# Reading a Nanobody Interface on a Histidine Kinase, One Replacement at a Time

The surface covered here lies on two helical stretches of the target. Greasy side chains sit among histidines, acids and arginines, so a binder meets both oily and charged ground. The target is a histidine kinase from Actinomycetes, possibly one domain of it, and the binder is a nanobody. Every structure and every verdict below comes from computation on predicted complexes; nothing was measured.

Target sequence: MSYDLPRPAGRLLLTPEDKEAPARVRRLRRLGLGEHPEPALDAFADHLARHTGAPYAMVNFIDEHRQFFAGLRVPDVRPLTTTEEAKPEIGRCMERDHGFCPHVVVRRKALVLEDVRDYPRFAGNPVVDEFGIRSYLGAPLLDTTGMVLGTVCVADIEPRAWGKAGLEAIKSTAADLVARLERRETDWFPL

Starting nanobody: QVQLVESGGGLVQAGGSLTLSCVASGRTFFLYAMGWFRQAPGKEREFVAAISPDDGRTNYADSVKGRFTISRDDAKNTVYLQMNSLKPEETAVYYCAAELYFELSSRPSEYDYWGQGTQVTVSS

Folding the sequences together gives this model.
């Protein structure tokens, strides 16, 4: 029996329960978001990564079971960890118990992890071992109804001193992106 | 949210030069492609020029290529339009606009935020 099937119990217990996921999925469907890559969101993610100097950036929509990166930037050359060269690259889909964005969505607050190893709650997250992720900066995409649609985030395989400036920038970035997503979709297809 | 304020308009003789400025509010200017549009009385709003964030790529309407130059200064949250060899038909209100998704679009409908405009008058 392959052990790749099981999620470690500690990791499952640390990812928060998401009671609003069914309502979020209905909201996302109404907006036409979260099921397909979008070239504009990929361009947005690429720009965010270049501006911050981080190798990874995502626009992430989360359902009850999975995360979908509708906007995704990965580095042109896979960043190799100092210990292993064969780590997989981050793809468009991620299990809900992976990464830090599920915490942002449920908490409805930005998350600043300058070094994930400094935080026992996050140090054991699968993305640390599987992808070498060491730092994370993310904010919730909070819409006008009070729903968190998803997240916008950057990540690095090195610690990063995001600081207060980073926190303010990612929160402002999230607010601007949500305003665009709501207005464009709402104006085009009123219900 | 981004607020845009244009300045630098005025009266200029045909063949003259003028520089327009547009100051943007907020900490997210780096996310936006910036554009200039113009509208003469009774006409549709017309694309003039656009500039991408960070990499400085530009797009110009054919009618202004070689005479107008768009530039940006991210430290000052400002975009500029240098207009040389001005023609009387370029008399219009000039608008600054911002677009979040970094496309250098010539369509006004693609731009999220607009300034109030600055009048440019080119006399014969």
């Amino acid at each position: 029996m392959s052990y790749d099937l099981p999620r470690p119990a500690g990791r499952l217990l640390l990812t928060p329960e998401d009671k609003e996921a069914p309502a979020r999925v209905r909201r996302l469907r109404r907006l036409g978001l979260g099921e397909h890559p979008e070239p504009a969101l990929d361009a947005f993610a690429d720009h965010l990564a270049r501006h911050t100097g981080a190798p990874y950036a995502m626009v992430n929509f989360i359902d009850e079971h999975r995360q979908f990166f509708a906007g995704l930037r990965v580095p042109d050359v896979r960043p190799l960890t100092t210990t292993e060269e064969a780590k997989p690259e981050i793809g468009r889909c991620m299990e809900r118990d992976h990464g830090f964005c599920p915490h942002v969505v449920v908490r409805r607050k930005a998350l600043v992890l300058e070094d994930v190893r400094d935080y026992p709650r996050f140090a054991g997250n699968p993305v640390v071992d599987e992808f070498g992720i060491r730092s994370y900066l993310g904010a919730p995409l909070l819409d006008t109804t009070g729903m968190v649609l998803g997240t916008v985030c950057v990540a690095d395989i090195e610690p990063r001193a995001w600081g207060k400036a980073g926190l303010e920038a990612i929160k402002s970035t999230a607010a601007d992106l949500v305003a665009r997503l709501e207005r464009r979709e709402t104006d085009w297809f009123p219900l | 949210q981004v607020q845009l304020v244009e300045s630098g308009g005025g009266l200029v003789q045909a063949g003259g030069s003028l520089t327009l400025s547009c100051v943007a509010s907020g900490r997210t200017f780096f996310l936006y492609a910036m554009g200039w549009f113009r509208q003469a009385p009774g006409k549709e709003r017309e694309f003039v020029a656009a500039i991408s964030p960070d990499d400085g790529r530009t797009n110009y309407a054919d009618s202004v290529k070689g005479r107008f130059t768009i530039s940006r200064d991210d430290a000052k949250n400002t975009v500029y339009l240098q207009m040389n060899s001005l023609k009387p038909e370029e008399t219009a209100v000039y608008y600054c606009a911002a677009e979040l998704y970094f496309e250098l679009s010539s369509r006004p409908s693609e731009y999220d935020y607009w300034g109030q405009g600055t009048q440019v008058t080119v006399s014969s």

Numbering simply counts along each chain as shown, not by an antibody scheme. On the target, the first stretch includes Ala40, Leu41, Phe44, His47, Leu48 and His51; the second includes Glu168, Thr173, Asp176, Leu177, Arg180 and Arg183.

The starting binder reaches them with three loops. In CDR1, Arg27 pairs with Glu168, Thr28 and Tyr32 hydrogen-bond to Asp176, and Phe30 and Leu31 meet the first helical stretch. CDR2 brings Pro53 and Asp54 to His47. In CDR3, Leu100 and Phe102 touch Phe44, while Asp112 forms a salt bridge with Arg180.

## 1. R27Y + F102I

What if Arg27 in CDR1 becomes tyrosine while Phe102 in CDR3 becomes isoleucine? Predicted binding is sharply reduced, and the starting design remains the running best. Arg27 had a salt bridge with the target's Glu168, and Phe102 lay against Phe44. The new model is too uncertain to show what replaces them. Tyrosine lacks arginine's positive charge, which may matter opposite Glu168, but the two replacements cannot be separated.

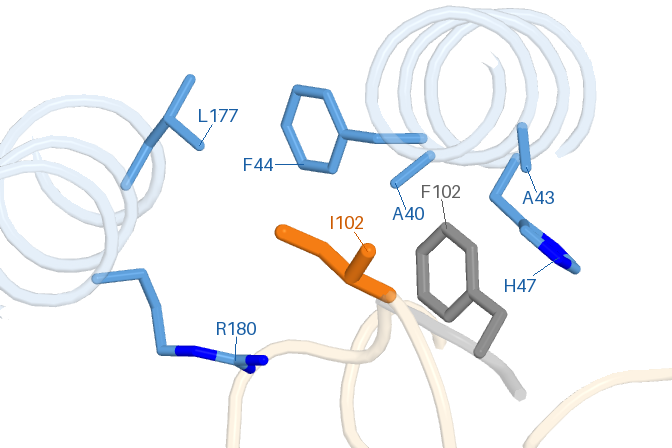
F102I in close-up, old side chain gray, new one orange and target residues blue, including Phe44 and His47. These views use one predicted model apiece and draw its polar contacts as dashes; the text follows the consensus of the predictions, so the two can differ.

## 2. P53L + L100A

Can Pro53 in CDR2 give way to leucine while Leu100 in CDR3 shrinks to alanine? This design is far less likely to bind, by the model, and the running best stands. Pro53 had rested on His47, and Leu100 had touched Phe44, Asp176, Leu177 and Arg180. No reliable new contacts can be read. Alanine offers much less greasy surface than leucine, a plausible part of the loss, though P53L may share the blame.

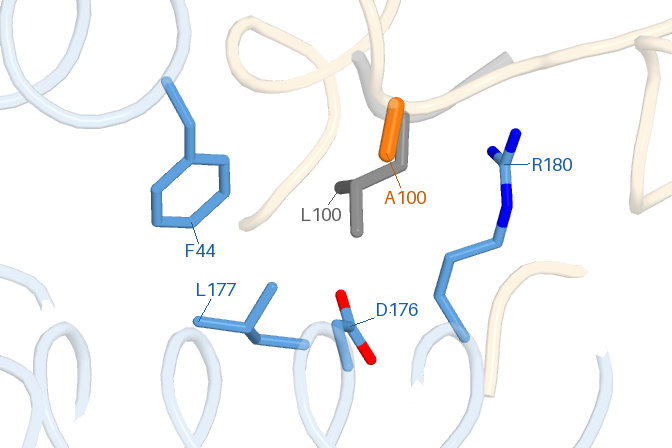
L100A, laid onto the earlier design's pose, with target residues Phe44, Asp176, Leu177 and Arg180.

## 3. T28E + F30V + Y113H

What do glutamate at 28 and valine at 30, both in CDR1, do alongside histidine at 113 in CDR3? Together they are predicted to impair binding severely, so none is kept. Thr28 had touched Ser172 and hydrogen-bonded to Asp176; Phe30 had met His51, with its backbone bonded to His47; Tyr113 had only a faint contact with Ala179 and Arg183. The replacements have no dependable placement. Glutamate probably sits poorly beside Asp176, since both are negative, but the trio hides each share.

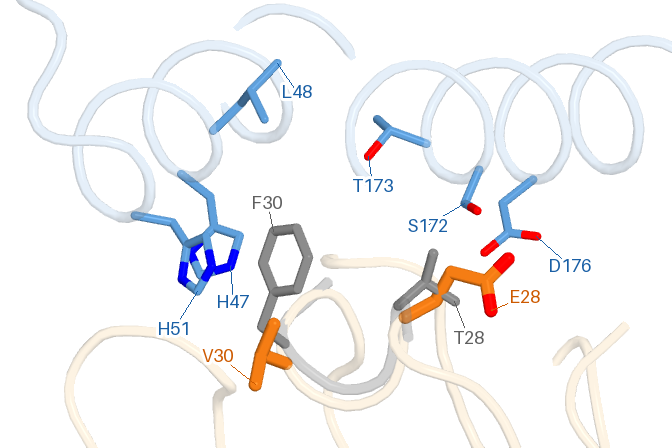
T28E and F30V, laid onto the earlier design's pose, near target residues His47, His51, Ser172 and Asp176.

## 4. L31M + D54S + F102G

How does the design respond when Leu31 in CDR1 becomes methionine, Asp54 in CDR2 serine and Phe102 in CDR3 glycine? Predicted binding is improved, and all three replacements carry forward in a new running best. Met31 keeps Leu31's contacts with Phe44 and Thr173 and adds His47 and Leu48. Ser54 retains the hydrogen bond to His47. Gly102 gives up Phe102's contact with Phe44 for a slight touch on His47, and Phe30's backbone bond to His47 disappears. Methionine's long, greasy side chain may help on this oily patch, but the gain belongs to the set.

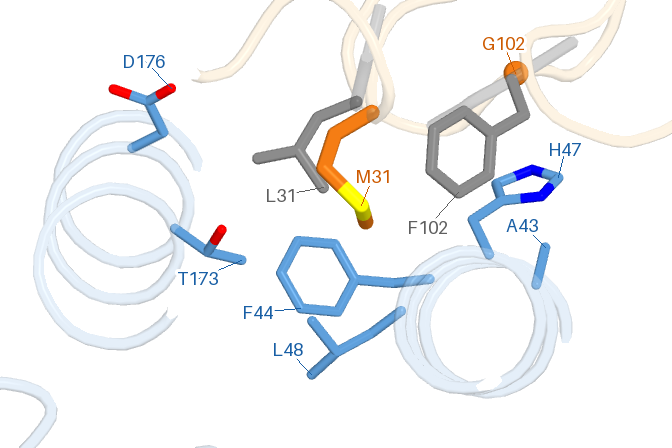
L31M and F102G beside target residues Phe44, His47, Leu48 and Thr173.

## 5. L100F

Would a larger, aromatic side chain serve at position 100 in CDR3? Computed binding goes down, and leucine stays in the running best. Yet Phe100 keeps the contacts with Phe44, Asp176 and Leu177, and adds Arg180, including a hydrogen bond from its own backbone. Elsewhere, Arg27 loses its salt bridge with Glu168 and Met31 loses Leu48. The ring's extra bulk may disturb the neighboring fit; the local contacts alone do not explain the decline.

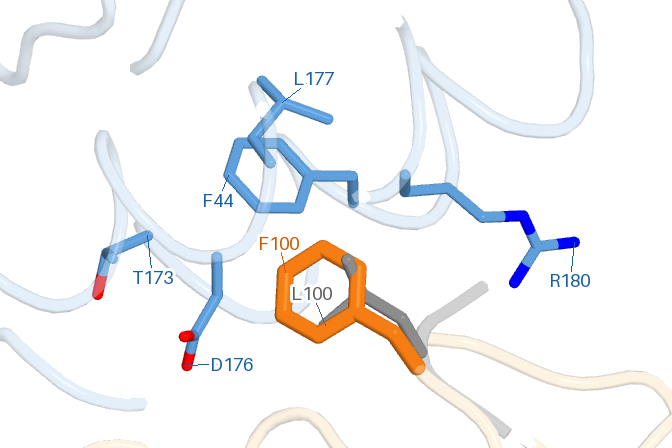
L100F with target residues Phe44, Asp176, Leu177 and Arg180.

## 6. D112Q

Does Asp112 in CDR3 need its negative charge? With glutamine there, predicted binding is essentially unchanged, and the running best keeps aspartate. Asp112 had formed salt bridges with Arg180 and Arg183; Gln112 still lies against Arg180 but, being uncharged, cannot form them. Arg27's salt bridge with Glu168 and Ser54's close contact with His47 also vanish. The charge pairs here seem to add little to the prediction.

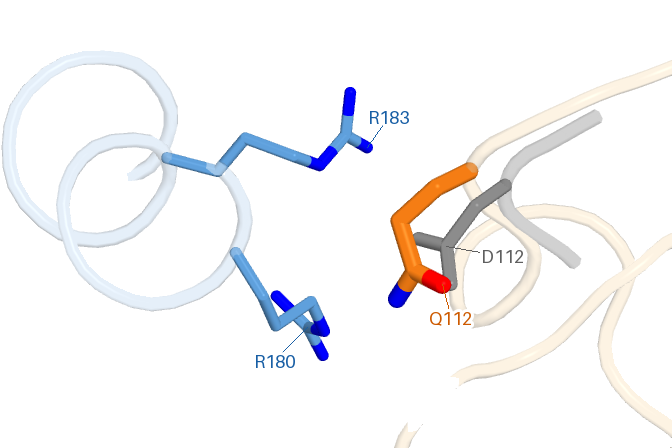
D112Q facing target residues Arg180 and Arg183.

## 7. F30L + G102D + D112E

What follows when Phe30 in CDR1 becomes leucine and, in CDR3, Gly102 becomes aspartate and Asp112 glutamate? The design is far less likely to bind, by the model, and the running best is untouched. Phe30 had rested on His51, Gly102 had grazed His47, and Asp112 had paired with Arg180 and Arg183. The replacements cannot be placed with any assurance. Glutamate keeps the negative charge at 112, so losing charge there is not the explanation; the contacts leave the cause open.

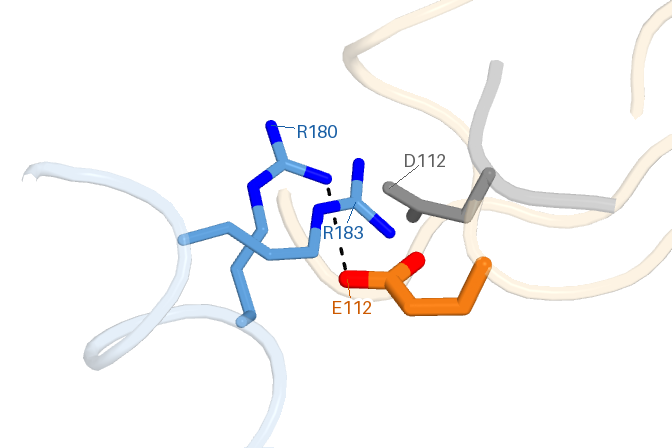
D112E facing target residues Arg180 and Arg183.

## 8. S54T + E110W

Is there room for threonine at 54 in CDR2, together with tryptophan at 110 in CDR3? The pair is predicted to impair binding, and the running best retains Ser54 and Glu110. Thr54 still touches His47 and gains Arg50, but Ser54's hydrogen bond to His47 is gone. At 110, the slight contact with Arg180 is the same before and after. The lost bond may contribute, though the large tryptophan arrives in the same design and could matter too.

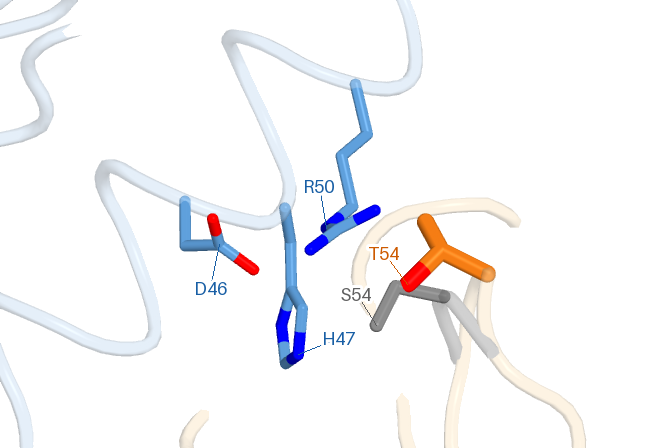
S54T near target residues Asp46, His47 and Arg50.

## 9. T28E + M31Y

How does CDR1 fare with glutamate at 28 and tyrosine at 31? Predicted binding is greatly reduced, so Thr28 and Met31 remain. Thr28 had hydrogen-bonded to Asp176 and touched Ser172, while Met31 had lain across Phe44, His47, Leu48 and Thr173. The model is too unsure to show new contacts. A second negative charge near Asp176 is again a likely problem, but tyrosine's bulk and polarity may also count.

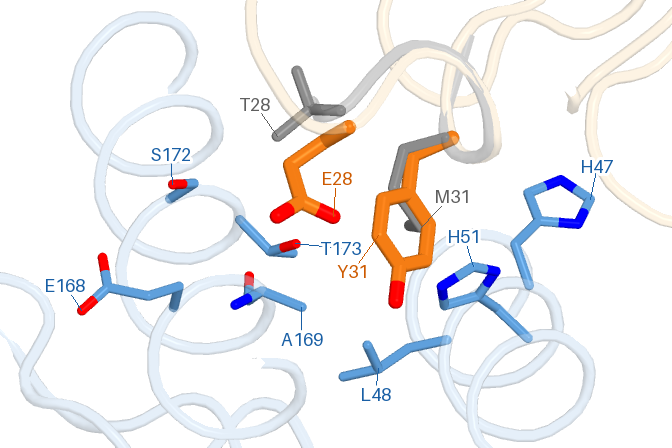
T28E and M31Y, laid onto the earlier design's pose, near target residues His47, Leu48, Glu168 and Ser172.

## 10. F30Y + P53E + Y101W

Can one design carry tyrosine at 30 in CDR1, glutamate at 53 in CDR2 and tryptophan at 101 in CDR3? Computed binding goes down steeply, and none of the three is adopted. Phe30 had met His51, Pro53 had met His47, and Tyr101 had touched Ala40, Leu41, Leu177 and Arg180. Those contacts have no trustworthy successors. Tryptophan may be too large for the space Tyr101 filled, but that is only one candidate among three.

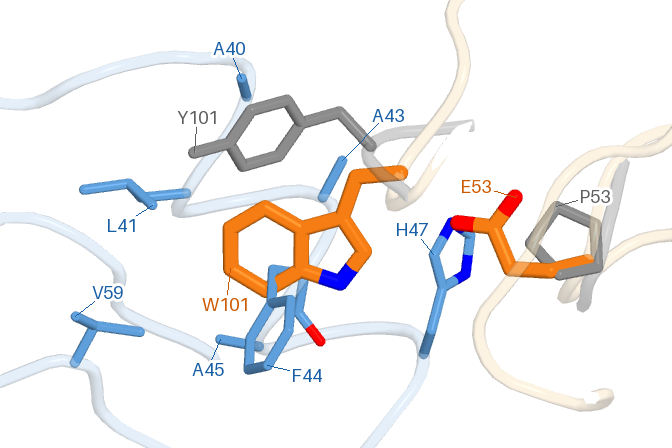
P53E and Y101W, laid onto the earlier design's pose, around target residues Ala40, Leu41, Phe44 and His47.

## 11. S54H + D112G

What happens if Ser54 in CDR2 becomes histidine and Asp112 in CDR3 loses its side chain to glycine? By the model, binding is about as likely as before, and the running best stays as it is. His54 still touches His47 but without Ser54's hydrogen bond. Gly112 has no lasting contact, so the salt bridges with Arg180 and Arg183 go. The binder's Glu99, however, now meets Arg180 and pairs with Arg183. This negative charge may partly stand in for Asp112's.

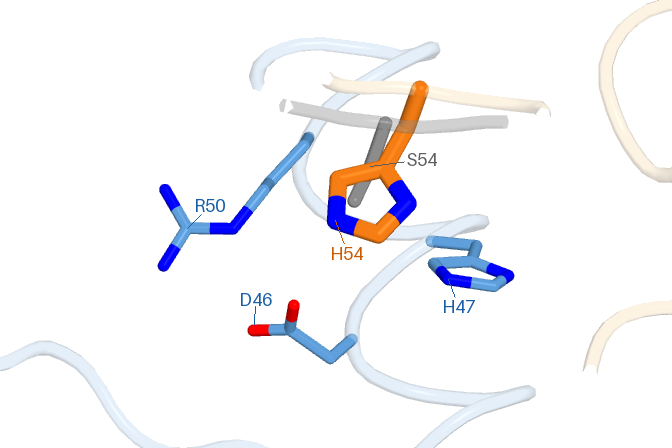
S54H near target residues Asp46, His47 and Arg50.

## 12. M31I

Does a branched side chain suit position 31 in CDR1? Predicted binding is improved, and isoleucine is carried forward in a new running best. Ile31 touches the same target residues as Met31: Phe44, His47, Leu48 and Thr173. Around it, Thr28 and Phe30 gain contact with Thr173, and Pro53's backbone hydrogen-bonds to His47. Isoleucine stays greasy but is less flexible than methionine, which may favor a steadier fit. No other replacement shares the credit.

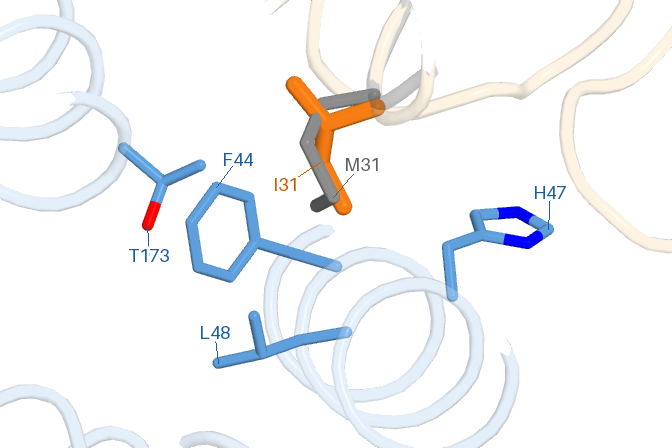
M31I with target residues Phe44, His47, Leu48 and Thr173.

## 13. L100D

Can position 100 in CDR3 take an acid? Aspartate there is predicted to impair binding badly, and leucine stays. Leu100 had touched Phe44, Leu177 and Arg180; the model offers no secure position for Asp100. Despite the nearby arginine, a small charged group probably cannot replace a greasy one against Phe44 and Leu177. This replacement stands alone, so the predicted loss is its own.

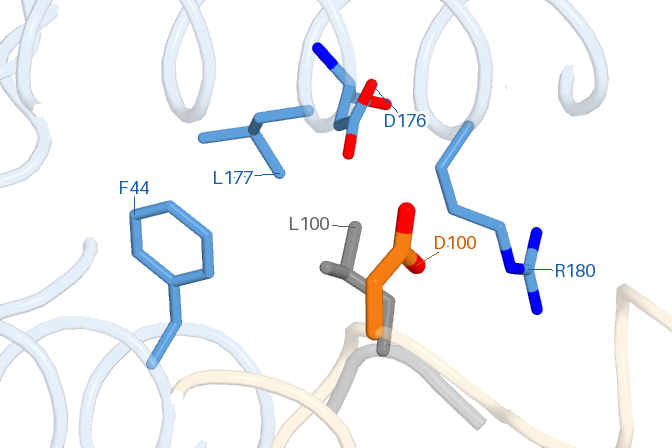
L100D, laid onto the earlier design's pose, with target residues Phe44, Asp176, Leu177 and Arg180.

## 14. P53S + G102F

What if Pro53 in CDR2 becomes serine while Gly102 in CDR3 returns to phenylalanine? The design is much less likely to bind, by the model, and the running best keeps proline and glycine. Pro53 had rested on His47 and bonded to it through its backbone; Gly102 had only brushed His47. Neither newcomer is placed convincingly. Serine is smaller and more polar than proline, which may weaken that contact. The starting design also had Phe102, so the ring alone is an incomplete explanation.

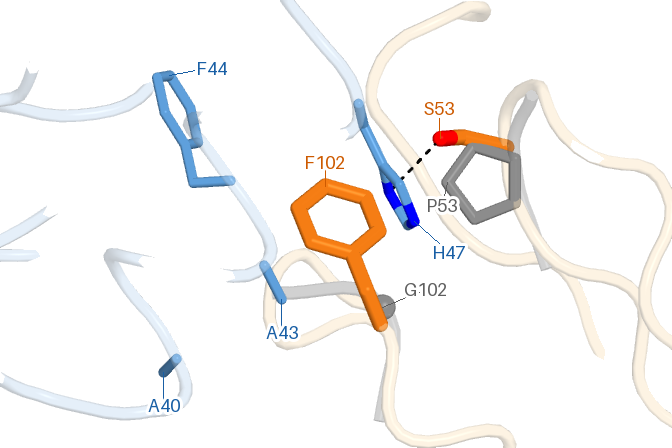
P53S and G102F near target residues Ala40, Phe44 and His47.

## 15. Y32D + Y101E

How do two acids fare in place of Tyr32 in CDR1 and Tyr101 in CDR3? Predicted binding falls sharply, and both tyrosines remain. Tyr32 had hydrogen-bonded to Asp176, and Tyr101 had touched Ala40, Leu41 and Arg180. The new arrangement is unresolved. Asp32 would bring negative charge toward Asp176, a likely source of repulsion, though Glu101 may be equally costly.

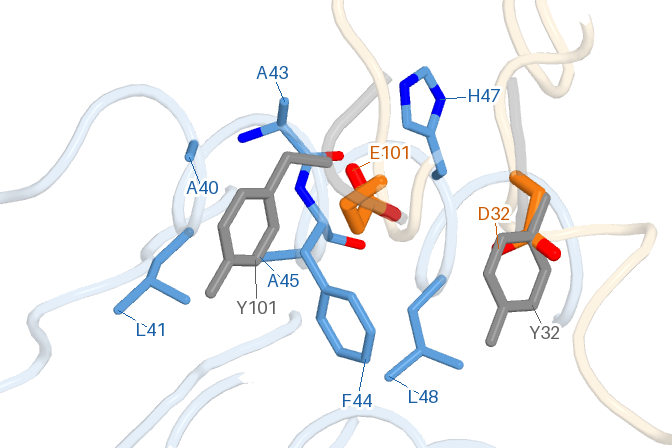
Y32D and Y101E, laid onto the earlier design's pose, near target residues Ala40, Leu41, Phe44 and His47.

## 16. Y101L + S106T

What does leucine at 101 do, joined by threonine at 106, both in CDR3? Computed binding goes up, and both replacements enter the running best. Leu101 keeps Tyr101's contacts with Ala40, Leu41 and Arg180 and adds Phe44 and Leu177. Position 106 has no lasting target contact before or after. Thr28, Phe30 and Ile31 all lose Thr173. Leucine's greasy side chain suits these oily neighbors, a likely reason for the gain, although S106T is not tested apart.

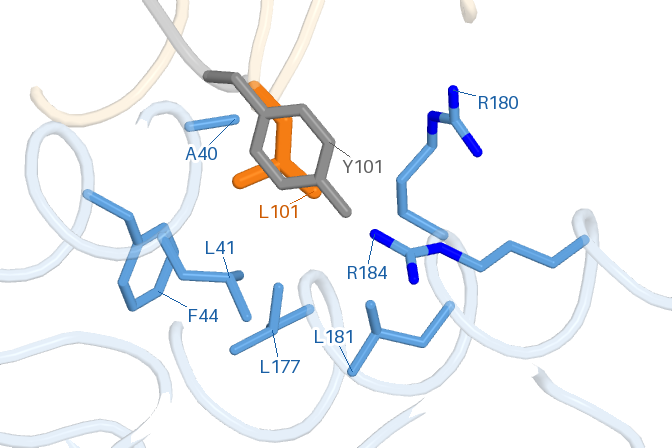
Y101L among target residues Ala40, Leu41, Phe44, Leu177 and Arg180.

## 17. F30P

Can proline replace the aromatic ring at position 30 in CDR1? Predicted binding is strongly reduced, and Phe30 stays in the running best. Phe30 had touched Leu48 and His51; Pro30 keeps only His51. The whole predicted pose shifts: Ile31 gains His51 and Glu103 gains Ala40, but Arg27 loses Glu168 and Thr28 loses Asp176. Proline is smaller and not aromatic, so it probably fills this place less well.

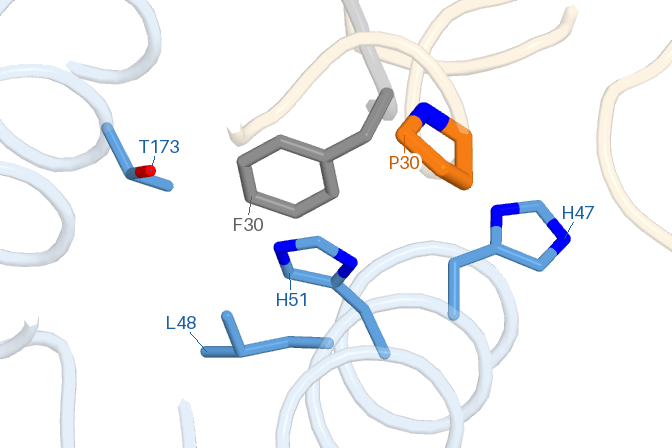
F30P near target residues His47, Leu48, His51 and Thr173.

## Where the run ends

The overall best is the design carrying L31I + D54S + Y101L + F102G + S106T relative to the start. It is predicted to bind far better than the starting design, and its modelled interface is confident.

Final nanobody: QVQLVESGGGLVQAGGSLTLSCVASGRTFFIYAMGWFRQAPGKEREFVAAISPSDGRTNYADSVKGRFTISRDDAKNTVYLQMNSLKPEETAVYYCAAELLGELSTRPSEYDYWGQGTQVTVSS

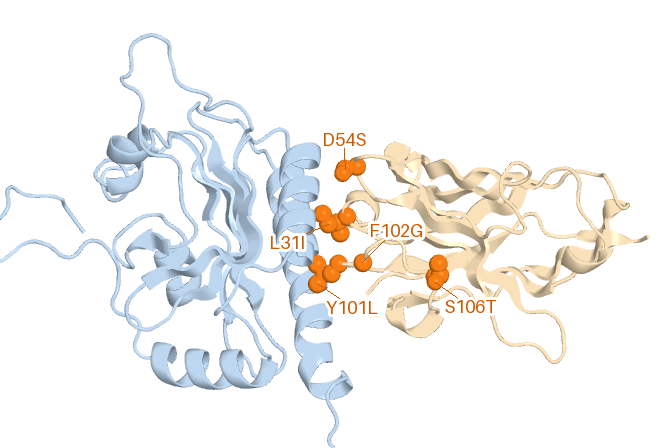
The whole final complex, target pale blue and binder pale orange, with side chains that differ from the start as orange spheres.

## What this target wants from a binder

The predictions favor a greasy core facing Phe44, Leu41, Leu48 and Leu177. Position 31 does best with isoleucine. Position 100 favors leucine: phenylalanine is worse and aspartate far worse, each tested alone. Leucine at 101 appears in an improved design, while tryptophan and glutamate appear in failing ones, always with partners.

Phe30 looks worth keeping. Proline alone is costly, and valine, leucine and tyrosine occur only in poorly predicted combinations. Pro53, against His47, also looks worth keeping, though leucine, glutamate and serine were never tried there alone.

Near Asp176, uncharged side chains that can hydrogen-bond, Thr28 and Tyr32, are the safer choice. Acids there accompany large predicted losses, but never in isolation. Arg27 suits Glu168 by charge, yet its salt bridge is absent from the final model, so that pairing does not seem essential.

Some positions are more forgiving. Asp112 can pair with Arg180 and Arg183, but glutamine alone leaves the prediction unchanged. Small, polar serine works at 54, though its hydrogen bond to His47 is not clearly required. Glycine at 102 belongs to the best design, while its separate contribution remains unknown.

Above all, the predictions advise against placing charge in the greasy core or acids beside Asp176, and against assuming that more contacts mean better binding: L100F gains some locally and is still predicted to be worse.